Designing a minibinder against a CYTH domain-containing protein

The target is a CYTH domain-containing protein from an unclassified Salipiger.

Target sequence, possibly one domain of the protein: MGRLEFRFFAQRLPALRQRLLGLYNIRAQEQRTDIYLQHRSCRQSFKLRGGQNLELKLQLGQAGGSERWHPIGSVPLPARGADLTGTFCDADEFPVLQAHQVYASEDMIAAFRGLGHAAITMHKLRVHLSAPGAEIEIAHVNGAPGGPAETLCIEAELAAPIESLRQVLGLESHRCESYPHWLLRQLAAATEAPVRSL

Starting binder sequence: IDRDADYRITVEVNGVATSFEPEEPLLEFLEAMIEALDGAYGGGATDVEIEFEDDDENDRLTRRFSWRDADGNRVRVEIRRERIRR

Here is the predicted structure of the unmutated complex.
Amino acid sequence: MGRLEFRFFAQRLPALRQRLLGLYNIRAQEQRTDIYLQHRSCRQSFKLRGGQNLELKLQLGQAGGSERWHPIGSVPLPARGADLTGTFCDADEFPVLQAHQVYASEDMIAAFRGLGHAAITMHKLRVHLSAPGAEIEIAHVNGAPGGPAETLCIEAELAAPIESLRQVLGLESHRCESYPHWLLRQLAAATEAPVRSL
Amino acid sequence: IDRDADYRITVEVNGVATSFEPEEPLLEFLEAMIEALDGAYGGGATDVEIEFEDDDENDRLTRRFSWRDADGNRVRVEIRRERIRR
Repeated sequence: MGRLEFRFFAQRLPALRQRLLGLYNIRAQEQRTDIYLQHRSCRQSFKLRGGQNLELKLQLGQAGGSERWHPIGSVPLPARGADLTGTFCDADEFPVLQAHQVYASEDMIAAFRGLGHAAITMHKLRVHLSAPGAEIEIAHVNGAPGGPAETLCIEAELAAPIESLRQVLGLESHRCESYPHWLLRQLAAATEAPVRSL
Repeated sequence: IDRDADYRITVEVNGVATSFEPEEPLLEFLEAMIEALDGAYGGGATDVEIEFEDDDENDRLTRRFSWRDADGNRVRVEIRRERIRR
């Protein structure tokens, strides 16, 4: 069963970061580089987690102002084409691979680019906090076309803890936006910018 | 009652280092890491190395960022928390 996620993005979130640190204890800090293989559909999210694990999540529902994301699979690379195809056969779009060929991260990036997906490298500084019935992530990200950004995510099994935290944090008016949706907006803005002679 | 964690931020440019203990350790700790991430990945930088070390047995952590900036300077940022015994 997928978990509910409420997420939004901003250029900076200094006041929210300070407030979260005053209310909750840090559970973990992580620097991680993920490569998003951006599909034109926001429902499908492929990424190379830490540059090594090819992962797929699908958005399969909503509850309240949150989205339910279902993990389909995670395959450490390098991996055989048969294993990759078998794990990700339910993807909306996945490259045709040779069953016995071994694919490293670079090979999969090239394969997805061959299908017209964008590969976007995101360097993340993530701070994880625990709250009653929910996990909170606040992250600073670098690498998107629009420049550095910050994101808050509240993740839980149930909608009620997320709704309670949104009230506590003053976030009732924020609309949920996933990484795939946000990245599509970033890519669209970059392609519509005036062309420069550089 | 020993509150014996010590926080230190060190910034080194071309071998010349400045160290200090932050007045608001947790907030300044995170802000230093954010600035280091943006320095390392903010365009024109090369040779990026980032290392997070946690020593749970000694309640220590170290965060290291190193890169060559667009001007060719070697920049290193080290952020440490150590448990200090009496």

All structures and outcomes here are computed predictions, with nothing measured in the lab.

Variant 1. Y41L replaces a tyrosine in the binder's first helix that rests against target H123 and N142. The variant ranks worse than the starting design, and the binder can no longer be placed confidently on the target. Leucine is hydrophobic but shorter and has no ring, so it probably cannot cover this patch as tyrosine does.

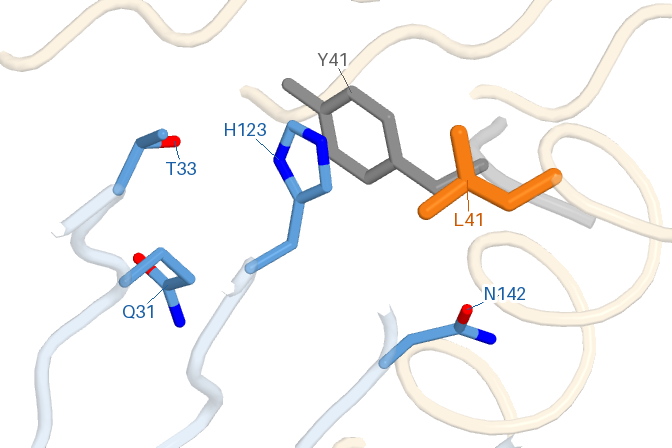
Y41L beside target Q31, T33, H123 and N142, with the old side chain gray, the new one orange and target residues blue. In every panel, a dashed line is a polar contact in that particular model; a bond that most other predictions lack is treated as absent in the text.

Variant 2. M33R, in the same helix, changes a methionine that lies against target L125. It ranks far worse than the start. No reliable complex is predicted, plausibly because arginine brings a charge up to a nonpolar side chain that cannot compensate for it.

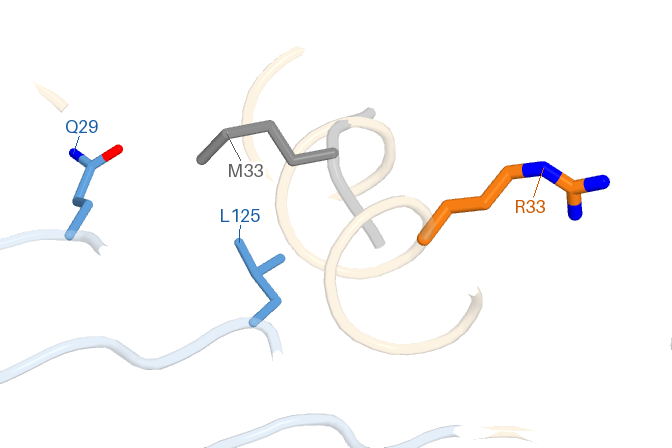
M33R overlaid on the earlier design's pose, with target Q29 and L125.

Variant 3. M33K puts lysine in place of that same methionine, the neighbor of target L125. Again the ranking is far worse, and the binder's position is uncertain. Lysine is unbranched and flexible like methionine, which suggests that a similar shape cannot make up for a charged tip here.

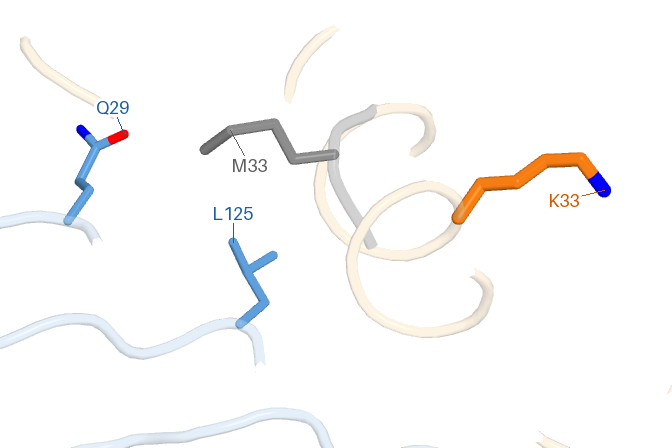
M33K superimposed on the earlier design's pose, near target Q29 and L125.

Variant 4. D38S shortens a helix 1 aspartate that hydrogen-bonds to target H140 and N142 and packs against target H140 and P148. The result is far worse than the start, with no dependable arrangement of the two chains. Serine can form hydrogen bonds too, but it probably lacks the reach, or the charge, to engage both partners.

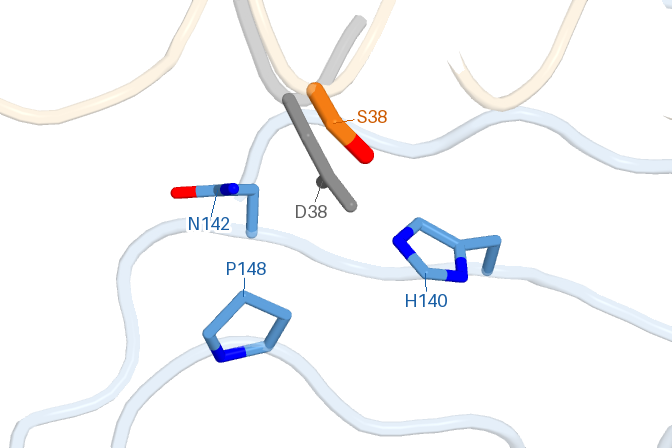
D38S laid onto the earlier design's pose, with target H140, N142 and P148.

Variant 5. M33L exchanges the methionine touching target L125 for leucine. This variant ranks far worse as well, and the prediction does not settle on a placement. Charge therefore cannot be the whole story at binder position 33. Taken together, the substitutions suggest a need for a side chain that is both nonpolar and slender, whereas leucine is branched.

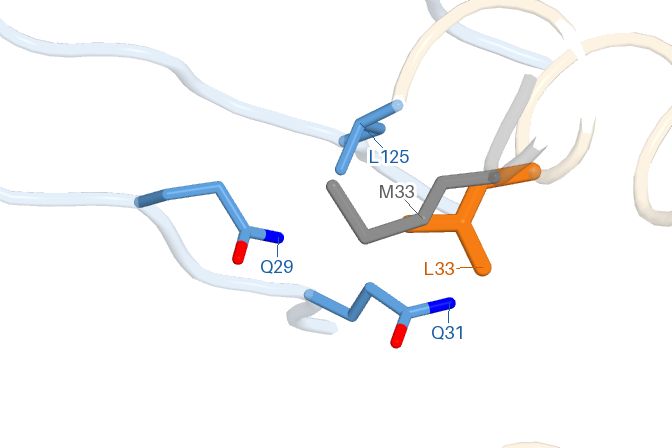
M33L with target Q29, Q31 and L125.

Variant 6. F29Y adds a hydroxyl to a helix 1 phenylalanine that only grazes target Q29. Compared with the start, it ranks worse. The tyrosine does pack against target Q29, so the contacts do not explain the loss. Added contact alone is no guarantee of a better design.

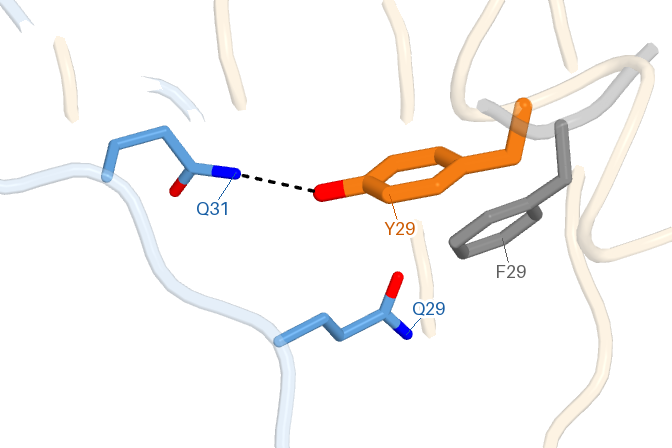
Binder F29Y next to target Q29 and Q31.

Variant 7. R63L replaces an arginine on the binder's fourth strand that makes only glancing contact with target Q29. The ranking is far worse than the start's, and no trustworthy complex emerges. So light a contact hardly accounts for the drop. The arginine may offer useful polar chemistry at the edge of the site, or it may support the binder's own fold.

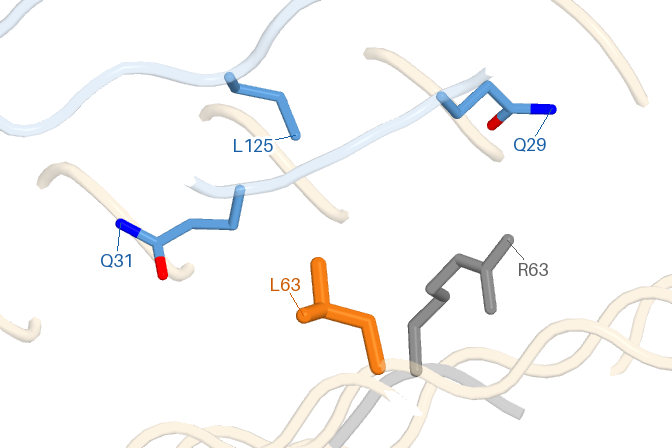
R63L with target Q29, Q31 and L125.

Variant 8. L26I swaps a helix 1 leucine, which sits against target L21 and I26, for its isomer. The ranking is essentially unchanged, and the start remains the best design so far. The new isoleucine keeps target L21 but loses target I26, while binder F29 now packs against target Q29. This hydrophobic patch seems to tolerate a small change of shape.

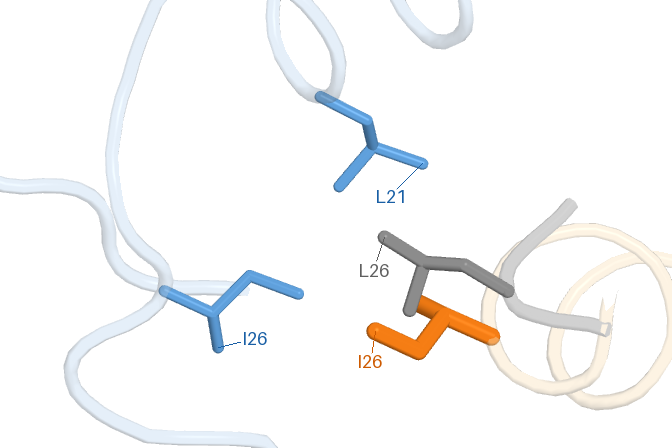
Binder L26I beside target L21 and I26.

Variant 9. L37F enlarges a helix 1 leucine that lightly brushes target Q31, H123, K124, L125 and H140. It ranks better than the start and is carried forward as the best design so far. The phenylalanine packs against all of those residues, so its ring probably fills space that leucine leaves open. Elsewhere, binder Y41 gains a hydrogen bond to target Q31, and binder D38 loses its contact with target P148.

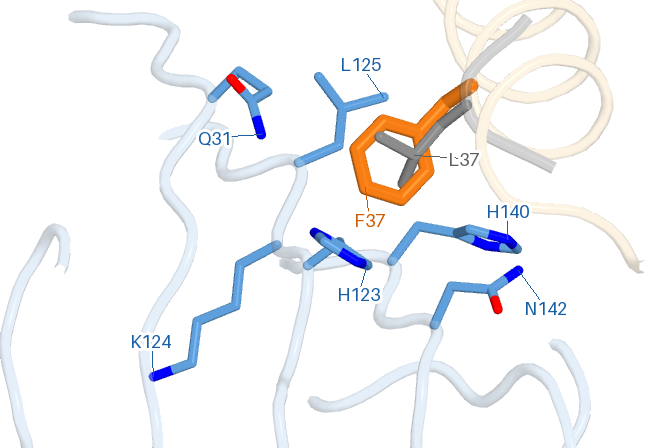
L37F among target Q31, H123, K124, L125, H140 and N142.

Variant 10. Y41E is made in the L37F design, where the tyrosine hydrogen-bonds to target Q31 and lies against target H123 and N142. Against that design it ranks far worse, and its placement becomes unreliable. Glutamate probably fails because it trades a broad aromatic face for a charged group that is costly to remove from water.

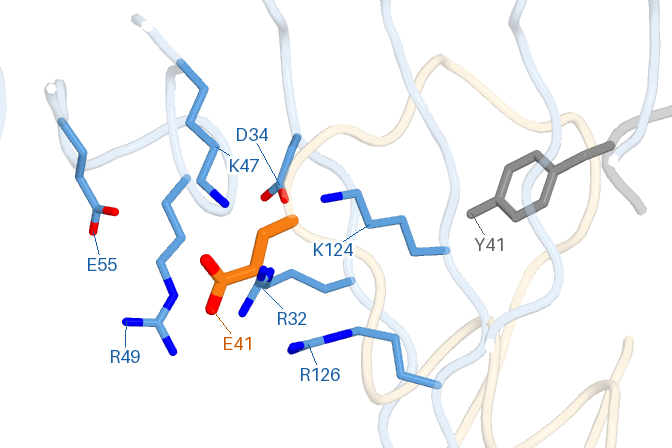
Y41E overlaid on the earlier design's pose, with target R32, D34, K47, R49, E55, K124 and R126.

Variant 11. F52E changes a phenylalanine on the binder's third strand that covers target Q29, E30, Q31 and L125. The variant comes out far worse than the L37F design. There is no confident model of the complex, but losing the ring likely removes packing against the target's strands, and the new charge may also be repelled by target E30.

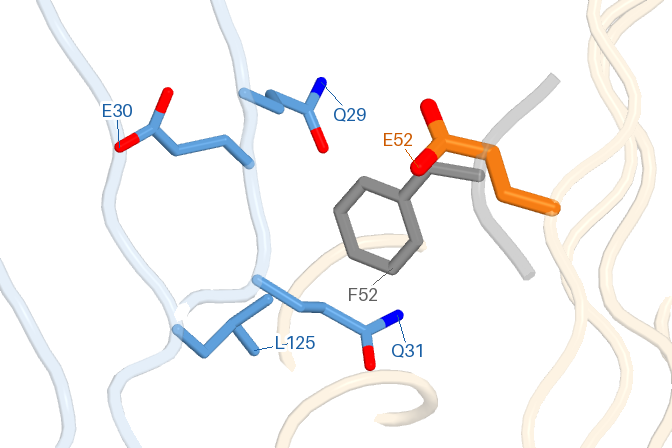
F52E with target Q29, E30, Q31 and L125.

Variant 12. Y41F removes just the hydroxyl from the tyrosine that hydrogen-bonds to target Q31 and contacts target H123 and N142. It ranks about level with the L37F design, so tyrosine stays. The new ring packs against target Q31, H123 and N142, and binder F37 picks up target N142. Set beside the leucine and glutamate results, this suggests that the ring is what matters at position 41 and that the hydrogen bond is dispensable.

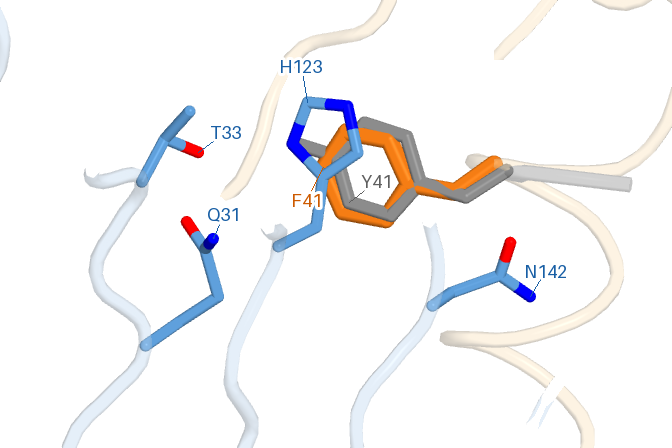
Y41F beside target Q31, T33, H123 and N142.

Variant 13. L27E puts an acid in place of a helix 1 leucine that only skims target Q18 and L21. It ranks far worse than the best design so far, with the binder's position left in doubt. A charge beside the nonpolar target L21 may be unfavorable even though the original contact is light.

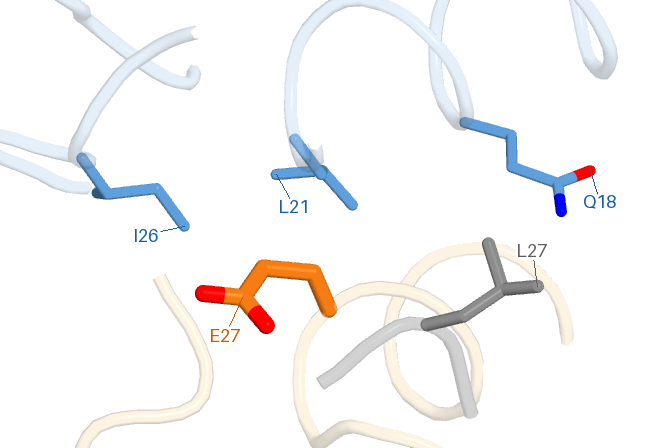
L27E superimposed on the earlier design's pose, with target Q18, L21 and I26.

Variant 14. A32L enlarges a helix 1 alanine that has no consistent contact with the target. The variant ranks far better, making L37F/A32L the best design so far. The leucine has no consistent target contact either, but other contacts shift. Binder L27 now packs against target R17 and L21, and binder L26 regains target I26, while binder I34 gives up a contact with target R17 and binder Y41 loses its hydrogen bond to target Q31. The benefit appears indirect: leucine may improve packing within the binder and so adjust how the helix meets the target.

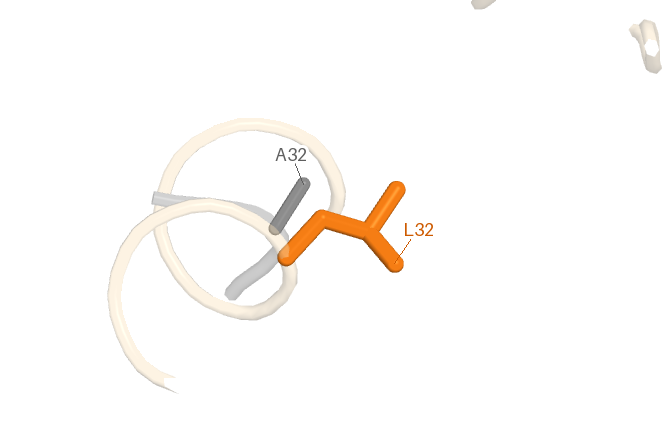
A32L, with no target residue near enough to be drawn.

Variant 15. L27Q alters the leucine that now rests on target R17, Q18 and L21. Relative to L37F/A32L, it ranks far worse. Glutamine still meets target Q18 and L21 but loses target R17, and binder Y41 recovers its hydrogen bond to target Q31. Since both glutamate and neutral glutamine do poorly here, the position probably needs a hydrophobic side chain.

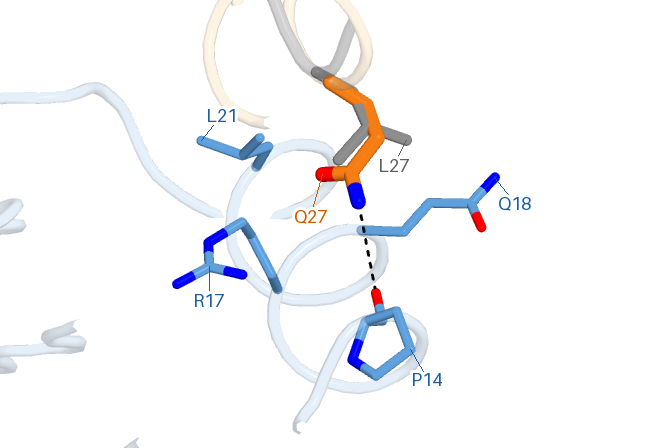
L27Q with target P14, R17, Q18 and L21.

Variant 16. F37I replaces the ring nestled among target Q31, H123, K124, L125 and H140. The outcome is far worse than the best design so far. Isoleucine makes only faint contact with target H123, L125 and N142. Binder L27 loses target R17 and L21, and binder Y41 loses target N142, although binder F29 gains target Q29 and binder L30 and I34 gain target L125. The shorter, β-branched side chain probably underfills the space and lets the helix shift.

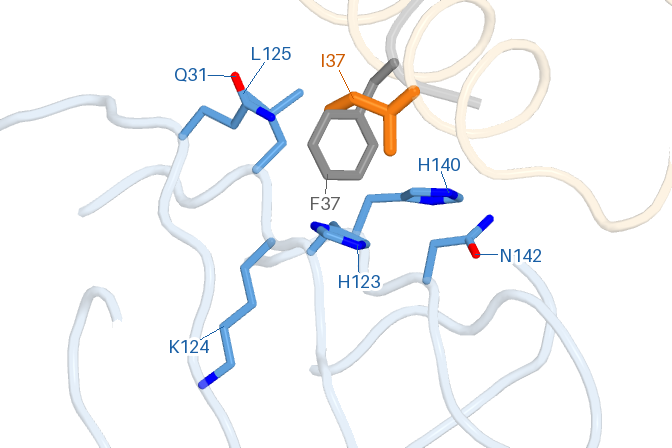
F37I among target Q31, H123, K124, L125, H140 and N142.

Variant 17. Y41E is now made in L37F/A32L, where the tyrosine touches target H123 and N142 without a hydrogen bond to target Q31. Here too it ranks far worse, and the complex cannot be modelled with confidence. With no hydrogen bond to lose, the likely causes are the missing ring and the added charge.

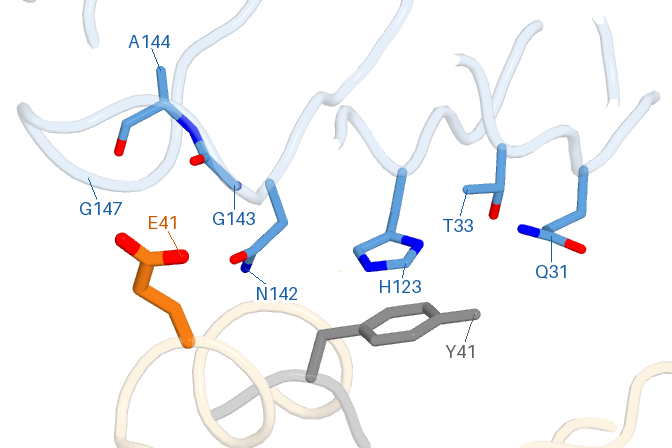
Y41E laid onto the earlier design's pose, with target Q31, T33, H123, N142, G143, A144 and G147.

Variant 18. F37L restores the original leucine in place of the ring that contacts target Q31, H123, K124, L125 and H140, leaving A32L intact. It ranks worse than L37F/A32L. Leucine scarcely reaches target Q31, H123, L125 and H140, and binder Y41 loses target N142. Phenylalanine thus outranks leucine with or without A32L, probably because it fills this space more completely.

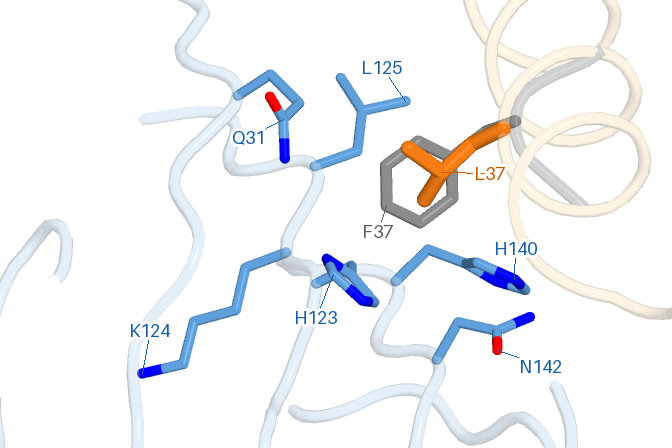
F37L among target Q31, H123, K124, L125, H140 and N142.

The best design overall is L37F/A32L, which ranks far better than the start and has a confidently predicted interface.

Final binder sequence: IDRDADYRITVEVNGVATSFEPEEPLLEFLELMIEAFDGAYGGGATDVEIEFEDDDENDRLTRRFSWRDADGNRVRVEIRRERIRR

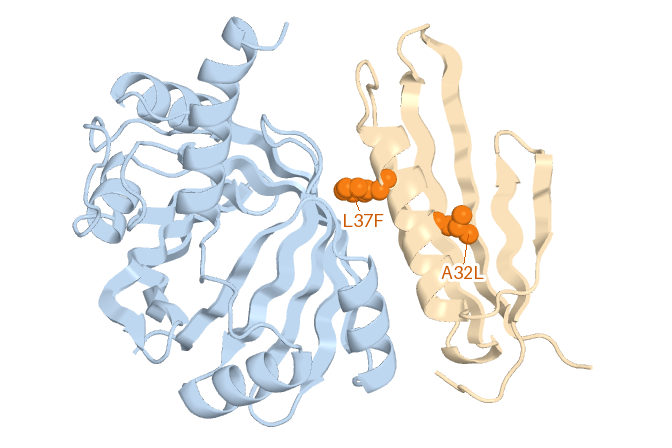
The whole final complex, with the target pale blue, the binder pale orange and the side chains changed by A32L and L37F as orange spheres.

For this target, the predictions favor a mostly hydrophobic helix face supported by neighboring strands. Toward one end, binder L26, L27 and L30 gather around target L21. Position 26 accepts isoleucine, while position 27 prefers leucine to a polar or acidic residue. In the middle, binder M33 meets target L125 and does far better than leucine, lysine or arginine. Toward the other end, aromatic rings are favored: phenylalanine at binder position 37, among target Q31, H123, K124, L125 and H140, and tyrosine or phenylalanine at binder position 41, against target H123 and N142. Between them, binder D38 supplies hydrogen bonds to target H140 and N142.

On the binder's strands, the predictions favor keeping the F52 ring over target Q29, E30, Q31 and L125, and keeping binder R63, which hydrogen-bonds to target Q29 in the final model. Binder L30, I34 and I50 also contact the target, but their preferences are untested. Leucine is favored over alanine at binder position 32, apparently through an indirect effect. The changes to avoid in the binder are charges at the packing positions 27, 33, 41 and 52, aliphatic replacements for the rings at 37 and 41, serine at 38, leucine at 63 and tyrosine at 29.